The starting design is a nanobody that sits against a largely helical face of its target, a DUF6966 domain-containing protein from Alteromonadales.

Target: MKHDYGEYQAKLERMIDLLYSHNELHWANYFKKSAEFLSKGQPQKSIYHSLGAYGGMSSINDCLAFTGASEQDLKLGFQLRHELWLICKSKQSMLKRILEF

Starting nanobody: QVQLQESGGGLVQAGGSLRLSCAASGSTSRISAMGWYRQAPGKEREFVAGIRLVGSTDYADSVKGRFTISRDNAKNTVYLQMNSLKPEDTAVYYCAVDLFRGRGLPDPTTGDADYWGQGTQVTVSS

Co-folded model of the target and the binder:
């Protein structure tokens, strides 16, 4: 209750960290925008932006390879990709997004 | 490579206020957090305040309610507003930056950071 978005924030930060460490610059920069929405007190805009990564043919599901990553980092990266989607879906709310103005 | 430029230190009477600034330049795209540490003569450097890219903040207990950290992401600049200053706040204040490096998120209370400024003196007189 104190931190409705704490788990989302933590997974977002871990995702950005891992993406930069493996030179996945497109997706790292994409999710930095989600972090900036959070810093502005706009968690629903952040969540909707993050969910945008998962839609369409060129989504993070299609394009993220973690080329050259260790076995541990590959496993972590794909786990974080899935978990970030799950927490975004569980926390999205069109009504709350409208009220963020 | 990140370069840090602090400003805003000086001499102030107890009960007064100062605002420190720290501008980051160079390879700033990977900055995950910015913050402030301080070191008084003969003491270990201690964490004062930090702010992460997502906007969350942490403060040492000794400064909570008196100090406020904020960040201007467009300028890669962090600010420390220090109110109700006490002689115990006298120290060299260091700007510090952590990066996204794939090692997990740093614990700001450990006293370790990826880049450090040269420091700015804050002196609070009685």
């Amino acid at each position: 209750m104190k931190h409705d978005y704490g788990e989302y924030q933590a997974k977002l930060e871990r995702m950005i960290d891992l993406l930069y460490s493996h030179n996945e610059l497109h997706w790292a920069n994409y999710f930095k925008k989600s972090a900036e929405f959070l810093s502005k007190g706009q968690p629903q805009k952040s969540i909707y932006h993050s969910l945008g990564a998962y839609g369409g043919m060129s989504s993070i599901n299609d394009c993220l390879a973690f080329t050259g990553a260790s076995e541990q980092d590959l496993k972590l990266g794909f786990q974080l990709r899935h978990e970030l989607w799950l927490i975004c879906k569980s926390k999205q709310s069109m009504l709350k997004r409208i009220l963020e103005f | 490579q990140v370069q840090l430029q602090e400003s805003g230190g000086g001499l102030v009477q107890a009960g007064g206020s100062l605002r420190l600034s720290c501008a980051a330049s160079g390879s700033t795209s990977r900055i995950s957090a910015m913050g402030w540490y301080r070191q008084a003569p003969g003491k270990e450097r201690e964490f004062v305040a930090g702010i992460r890219l997502v906007g969350s903040t942490d403060y040492a207990d000794s400064v909570k309610g008196r100090f406020t950290i904020s960040r201007d992401n467009a300028k890669n600049t962090v600010y420390l507003q220090m109110n109700s200053l006490k002689p115990e706040d006298t120290a060299v204040y260091y700007c510090a930056v952590d990066l996204f490096r794939g090692r997990g998120l740093p614990d700001p209370t450990t006293g370790d950071a990826d880049y450090w400024g040269q420091g700015t003196q804050v002196t609070v007189s009685s």

Numbering runs sequentially along each chain, without an antibody scheme. Structures and binding changes all come from computation, with nothing measured at the bench.

In CDR1, S29 and R30 hold target Y20, with further bonds to K32 and N23. In CDR2, R52 forms a salt bridge with target E13, while L53 and V54 lie against the patch around target A35. In CDR3, F100 rests on target I16, D17 and Y20, and the backbone of residues 101 to 104 hydrogen-bonds to D17.

The first step is S32A, at a CDR1 serine with no stable target contact. Predicted binding after S32A is stronger, and this becomes the current lead. The alanine makes no contact either, but binder N73 gains a hydrogen bond to target S39, V54 trades its backbone bond to S39 for one to Q9 and leaves A35, and S56 loses its bond to Q9. The benefit may be indirect, through how the loops settle.

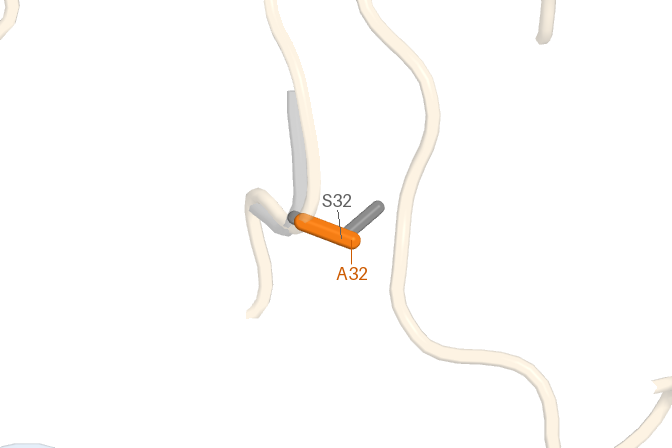
S32A, with no target residue near enough to draw; close-ups show old side chains in gray, new ones in orange and target residues in blue. Here and below, any dashes link polar atoms that lie close in one sampled model; the text counts only contacts that most of the models share.

Next comes S29E+R52S+L53Y. The S29 backbone bonds to target Y20 and K32, R52 pairs with E13, and L53 touches A35. Swap these in and the design is predicted to be a much weaker binder, with no reliable placement on the target. Losing the salt bridge is a plausible cause, though the three edits cannot be separated.

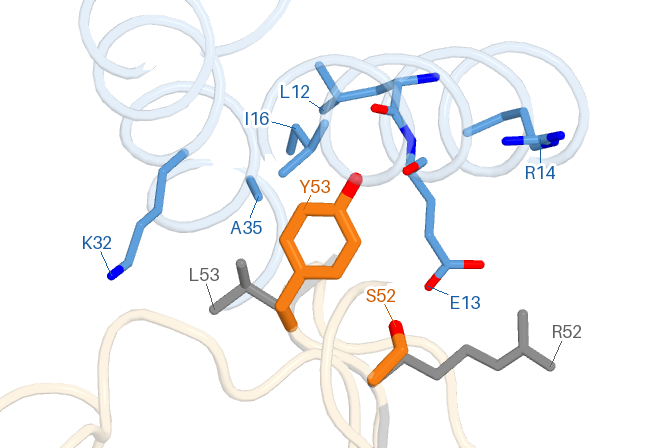
R52S and L53Y overlaid on the lead's pose, near target E13, I16, K32 and A35.

V54A shortens a CDR2 side chain lying against target Q9, L12 and E13. Were the binder to take it on, the expected result would be a loss of binding. Alanine touches target Q9, A35 and L38 and restores the backbone bond to S39, but leaves L12 and E13, while binder R30 loses target N23. A lone methyl probably fills this site too poorly.

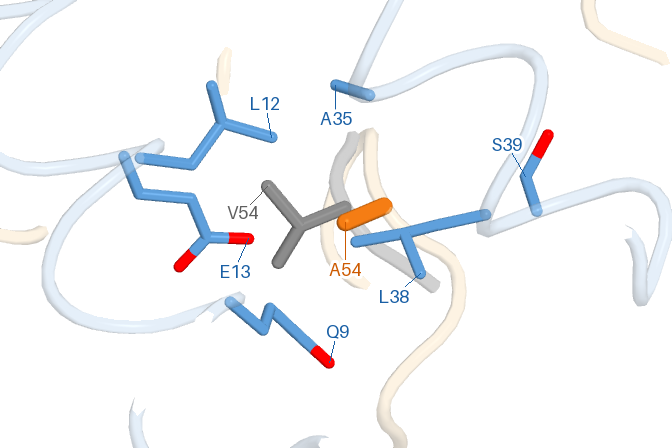
V54A among target Q9, L12, E13, A35, L38 and S39.

S29F puts an aromatic ring on the residue whose backbone bonds to target Y20 and K32. Computed binding after this edit is far weaker, and the model finds no dependable pose. The ring may be too bulky for the loop to keep those backbone bonds.

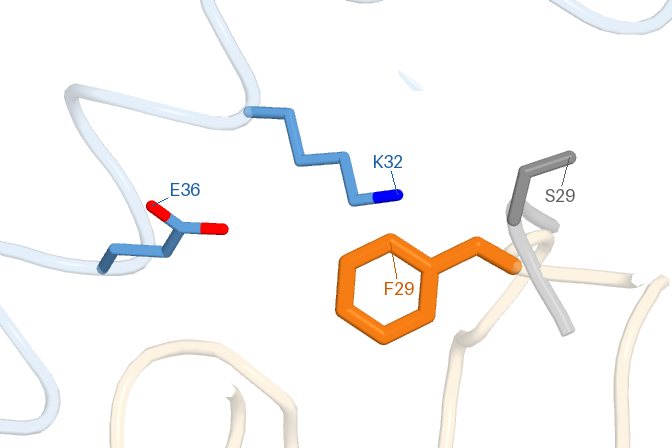
S29F overlaid on the lead's pose, beside target K32 and E36.

S56F replaces a CDR2 serine that only grazes target Q9. With it, the design ends up a stronger binder in the model and becomes the current lead. The ring lies against target G6 and Q9. Glycine leaves the helix surface open, so a flat hydrophobic side chain can likely cover area that serine cannot reach.

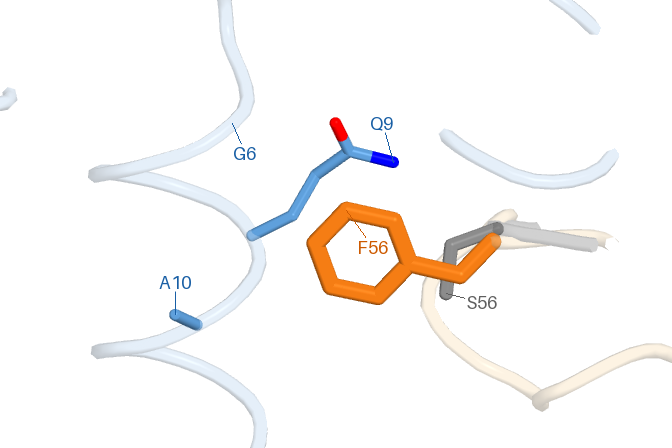
S56F beside target G6, Q9 and A10.

R52N changes the arginine that lies along target E13 and pairs with its charge. Adopting it would bring a large predicted loss of binding. No trustworthy pose emerges. Asparagine is short and neutral, so it presumably supplies neither the reach nor the charge that E13 favors.

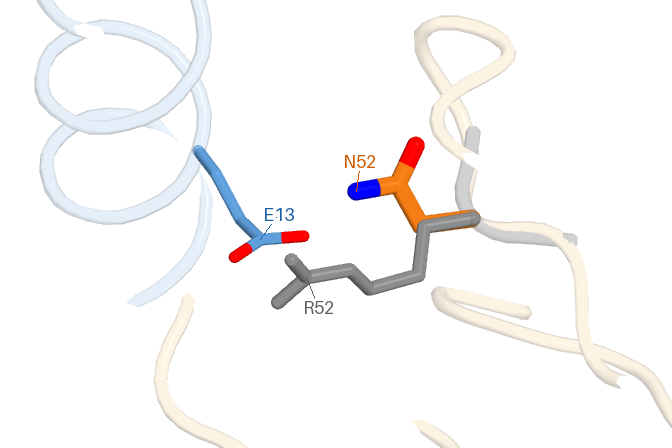
R52N overlaid on the lead's pose, next to target E13.

G102R adds a side chain to a CDR3 glycine whose backbone bonds to target D17. Modelled binding afterward is much weaker. The arginine contacts target S21 and bonds to it through the backbone, and binder L105 reaches target R14. However, positions 102 and 103 both lose their D17 bonds, and binder R30 loses N23. Glycine probably permits the turn that aims these backbone groups at the aspartate.

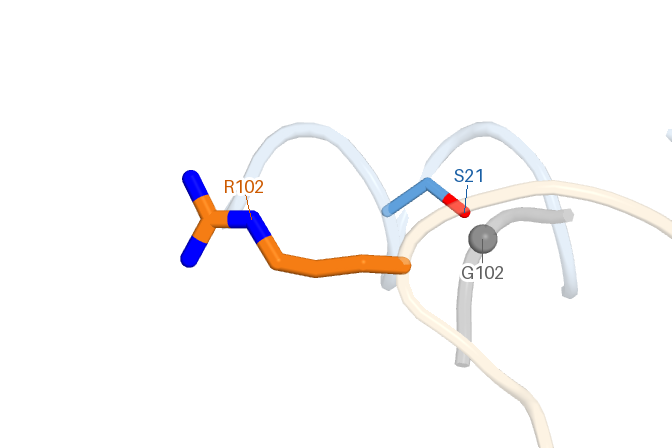
G102R near target S21, with the earlier binder overlaid on the new pose.

The next step is S29T+G55V. S29 holds target Y20 and K32 through its backbone, and G55 in CDR2 just brushes Q9. Swap in the pair and the design is expected to bind far more weakly. The pose shifts: V55 meets target A35 and S39, T29 has no lasting contact, and binder R30 moves its packing from target Y20 to S21. Either branched side chain could be displacing the loops.

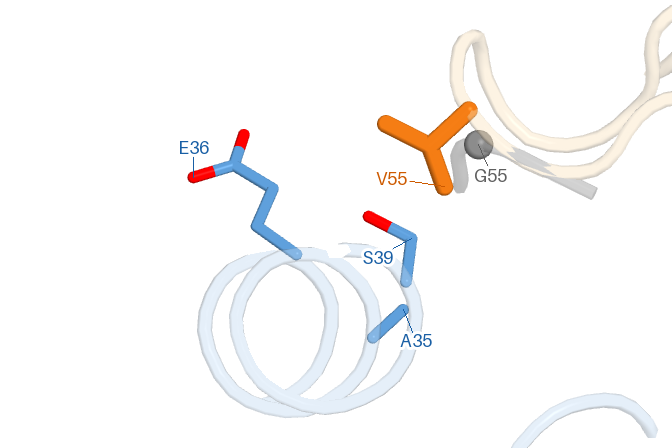
G55V near target A35, E36 and S39, with the earlier binder overlaid on the new pose.

S29D+V54T+D98F touches all three loops. S29 bonds to target Y20 and K32, V54 lies against Q9, L12 and E13, and D98 has no stable target contact. Taking on the set would give a predicted improvement in binding, so it is carried forward as the current lead. D29 keeps both backbone bonds. T54 nestles among target Q9, E13, A35 and L38, hydrogen-bonds to E13 and makes the backbone bond to S39. F98 stays off the target, while binder F56, F100 and L105 add contacts with target Y5, E13 and R14, respectively. Threonine offers valine's shape plus a hydroxyl, an appealing explanation, but no edit is tested alone.

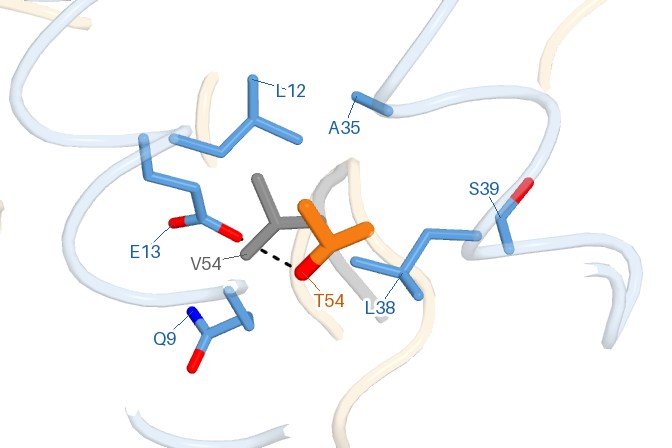
V54T among target Q9, L12, E13, A35, L38 and S39.

T54E+G102R+L105V alters that threonine, the glycine bonded to target D17, and a CDR3 leucine resting on target E13 and R14. Predicted binding after these edits is far weaker, with no credible pose. G102R is already costly alone, and a glutamate at 54 may add repulsion from target E13. The part played by L105V is unknown.

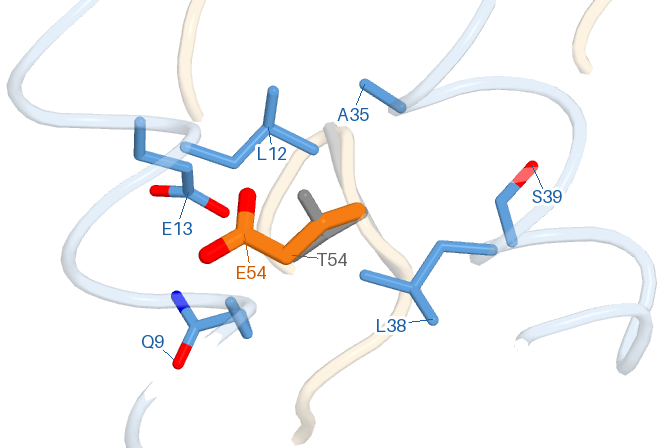
T54E overlaid on the lead's pose, near target Q9, E13, A35, L38 and S39.

D112E lengthens a CDR3 acid that makes no regular contact with the target. Swap it in and the design is predicted to bind about like the current lead, which is retained. Glutamate also stays clear of the target and keeps the same charge, so little probably changes at the interface.

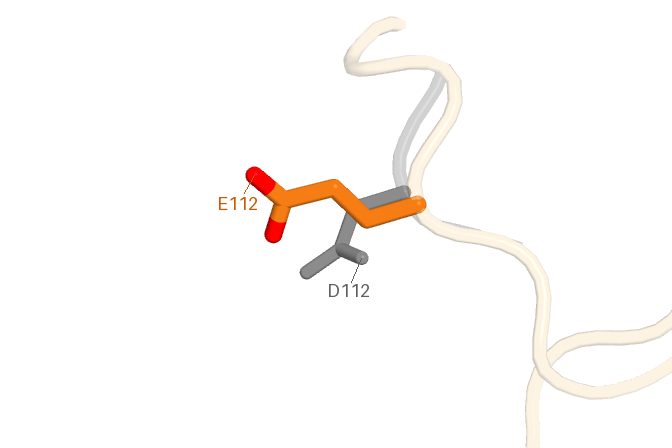
D112E, with no target residue near enough to draw.

F56Q+R103Y+G104Y follows. F56 now covers target M1, K2, Y5, G6, Q9 and L38, while R103 and G104 make backbone bonds to D17. Were the binder to accept all three, the computed result would be a large loss of binding. Q56 retains only target Q9, with a hydrogen bond. Y103 keeps its D17 bond and reaches target D73, but Y104 only skims D17. The new polar contacts apparently cannot offset the lost ring coverage and backbone bond.

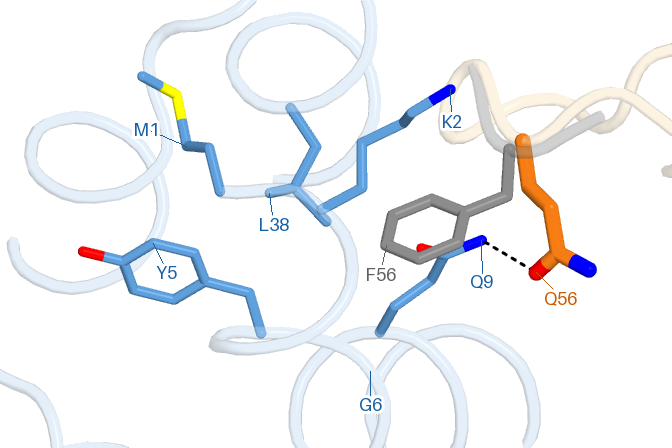
F56Q beside target M1, K2, Y5, G6, Q9 and L38.

R30V+R52D+F56M replaces the binder's contacts with target Y20, E13 and the N-terminal patch, respectively. Binding after this step is expected to be much weaker, and the binder cannot be placed with confidence. D52 would put a negative charge by target E13, a likely liability, although all three edits may contribute.

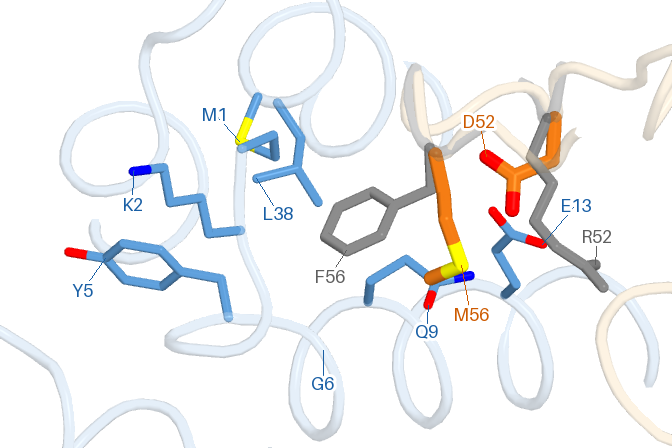
R52D and F56M overlaid on the lead's pose, near target Y5, G6, Q9, E13 and L38.

R103N changes a residue that bonds to target D17 through its backbone. With asparagine, the design ends up binding much like the current lead in the model, and the edit is not kept. N103 has only a marginal contact with D17. Neither this one bond nor the arginine's charge seems essential.

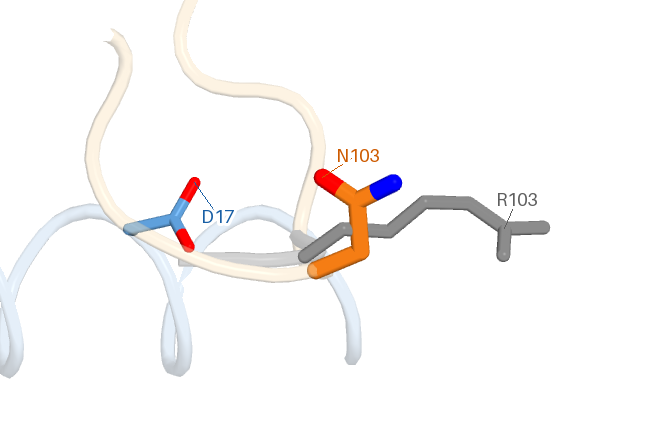
R103N beside target D17.

F56L replaces the ring spread across target M1, K2, Y5, G6, Q9 and L38. The predicted result of taking it on would be a loss of binding. Leucine hardly reaches even Q9, and binder R52, F100 and L105 each give up some packing. Hydrophobicity alone appears insufficient here, and the ring's breadth probably matters.

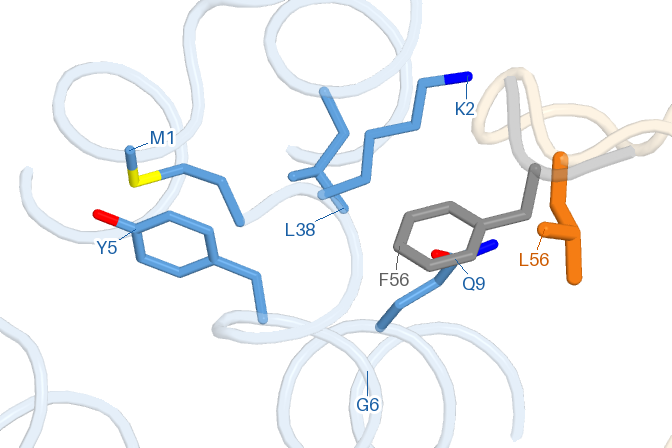
F56L beside target M1, K2, Y5, G6, Q9 and L38.

R52Y puts an aromatic residue in place of target E13's salt-bridge partner. Computed binding after R52Y is far weaker. Tyrosine still lies against E13, but cannot form the ion pair. Together with R52N, this points to positive charge as the important feature.

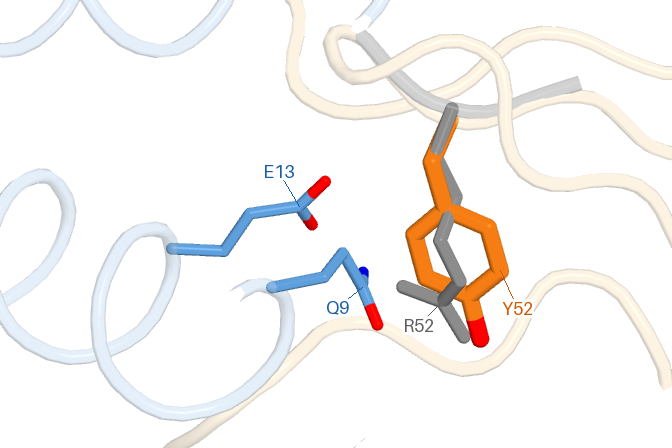
R52Y near target Q9 and E13.

L53I+P106A changes the leucine on target A35 and a CDR3 proline with no stable target contact. Swap them in and the design becomes a stronger predicted binder and the current lead. I53 still touches A35, and A106 stays off the target. The contacts do not explain the gain or show which edit supplies it.

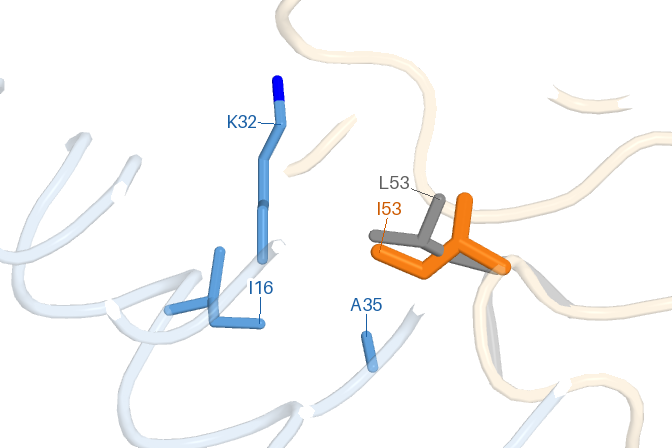
L53I near target I16, K32 and A35.

The next step is D29M+I53Y+F56P. D29 bonds to target Y20 and K32, I53 touches A35, and F56 covers the N-terminal patch. Were the binder to take these on, a large loss of binding would be expected. The pose moves, leaving M29 with only glancing contacts and P56 with none that persist. Y53 lies on target K32 and A35, but binder R52 loses its salt bridge. Several anchors give way together, which probably outweighs the tyrosine's added contact.

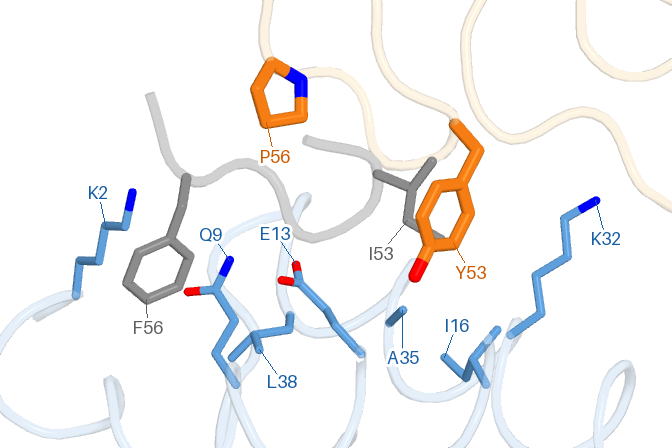
I53Y and F56P near target K2, Q9, E13, K32, A35 and L38.

D29S+R30K+T54I edits the CDR1 pair holding target Y20, K32 and N23, along with the threonine bonded to E13 and S39. Modelled binding afterward is much weaker. In a shifted pose, S29 only brushes target Y20 and K30 moves to S21. I54 touches target E13 and A35 and keeps a backbone bond to S39, but lacks the hydroxyl for E13. Serine holds its backbone bonds in earlier leads, so R30K or T54I seems the likelier cause.

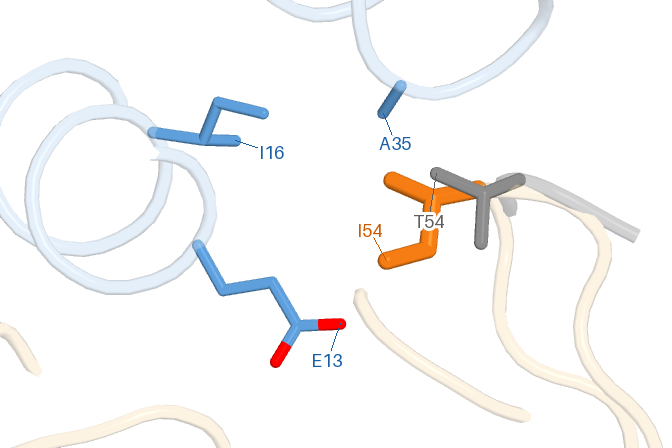
T54I near target E13, I16 and A35, with the earlier binder overlaid on the new pose.

The best design overall carries S29D+S32A+L53I+V54T+S56F+D98F+P106A. It is predicted to bind far more strongly than the start, with a confidently modelled interface.

Final nanobody: QVQLQESGGGLVQAGGSLRLSCAASGSTDRIAAMGWYRQAPGKEREFVAGIRITGFTDYADSVKGRFTISRDNAKNTVYLQMNSLKPEDTAVYYCAVFLFRGRGLADPTTGDADYWGQGTQVTVSS

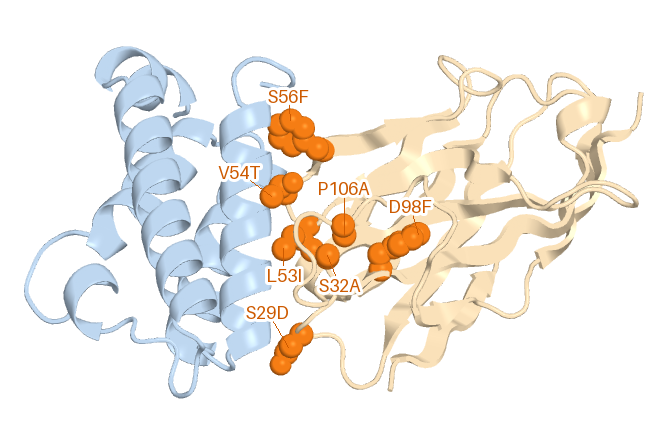
The final complex, with the target pale blue, the binder pale orange and side chains that differ from the start as orange spheres.

For this target, the predictions favor a long, positive side chain at binder 52, arginine here, to pair with target E13. They favor a broad aromatic ring at 56 over target Y5, G6, Q9 and L38. Position 54 suits a compact branched residue, with threonine adding a bond to E13, and 53 suits an aliphatic residue against target A35. In CDR1, the favored arrangement is serine or aspartate at 29, with its backbone bonded to target Y20 and K32, followed by R30 on Y20. In CDR3, F100 covers target I16, D17 and Y20 beside a glycine-containing turn whose backbone binds D17. Away from the contacts, alanine is favored at 32, while 103 and 112 tolerate the polar replacements tried.

The predictions disfavor removing the charge at 52, a bulky ring at 29, shrinking 54 to alanine, giving up the ring at 56 and replacing G102 with arginine. Larger residues at 55 and 104, tyrosine at 53, glutamate or isoleucine at 54 and replacements for R30 also warrant caution, though they are seen only in combination with other edits.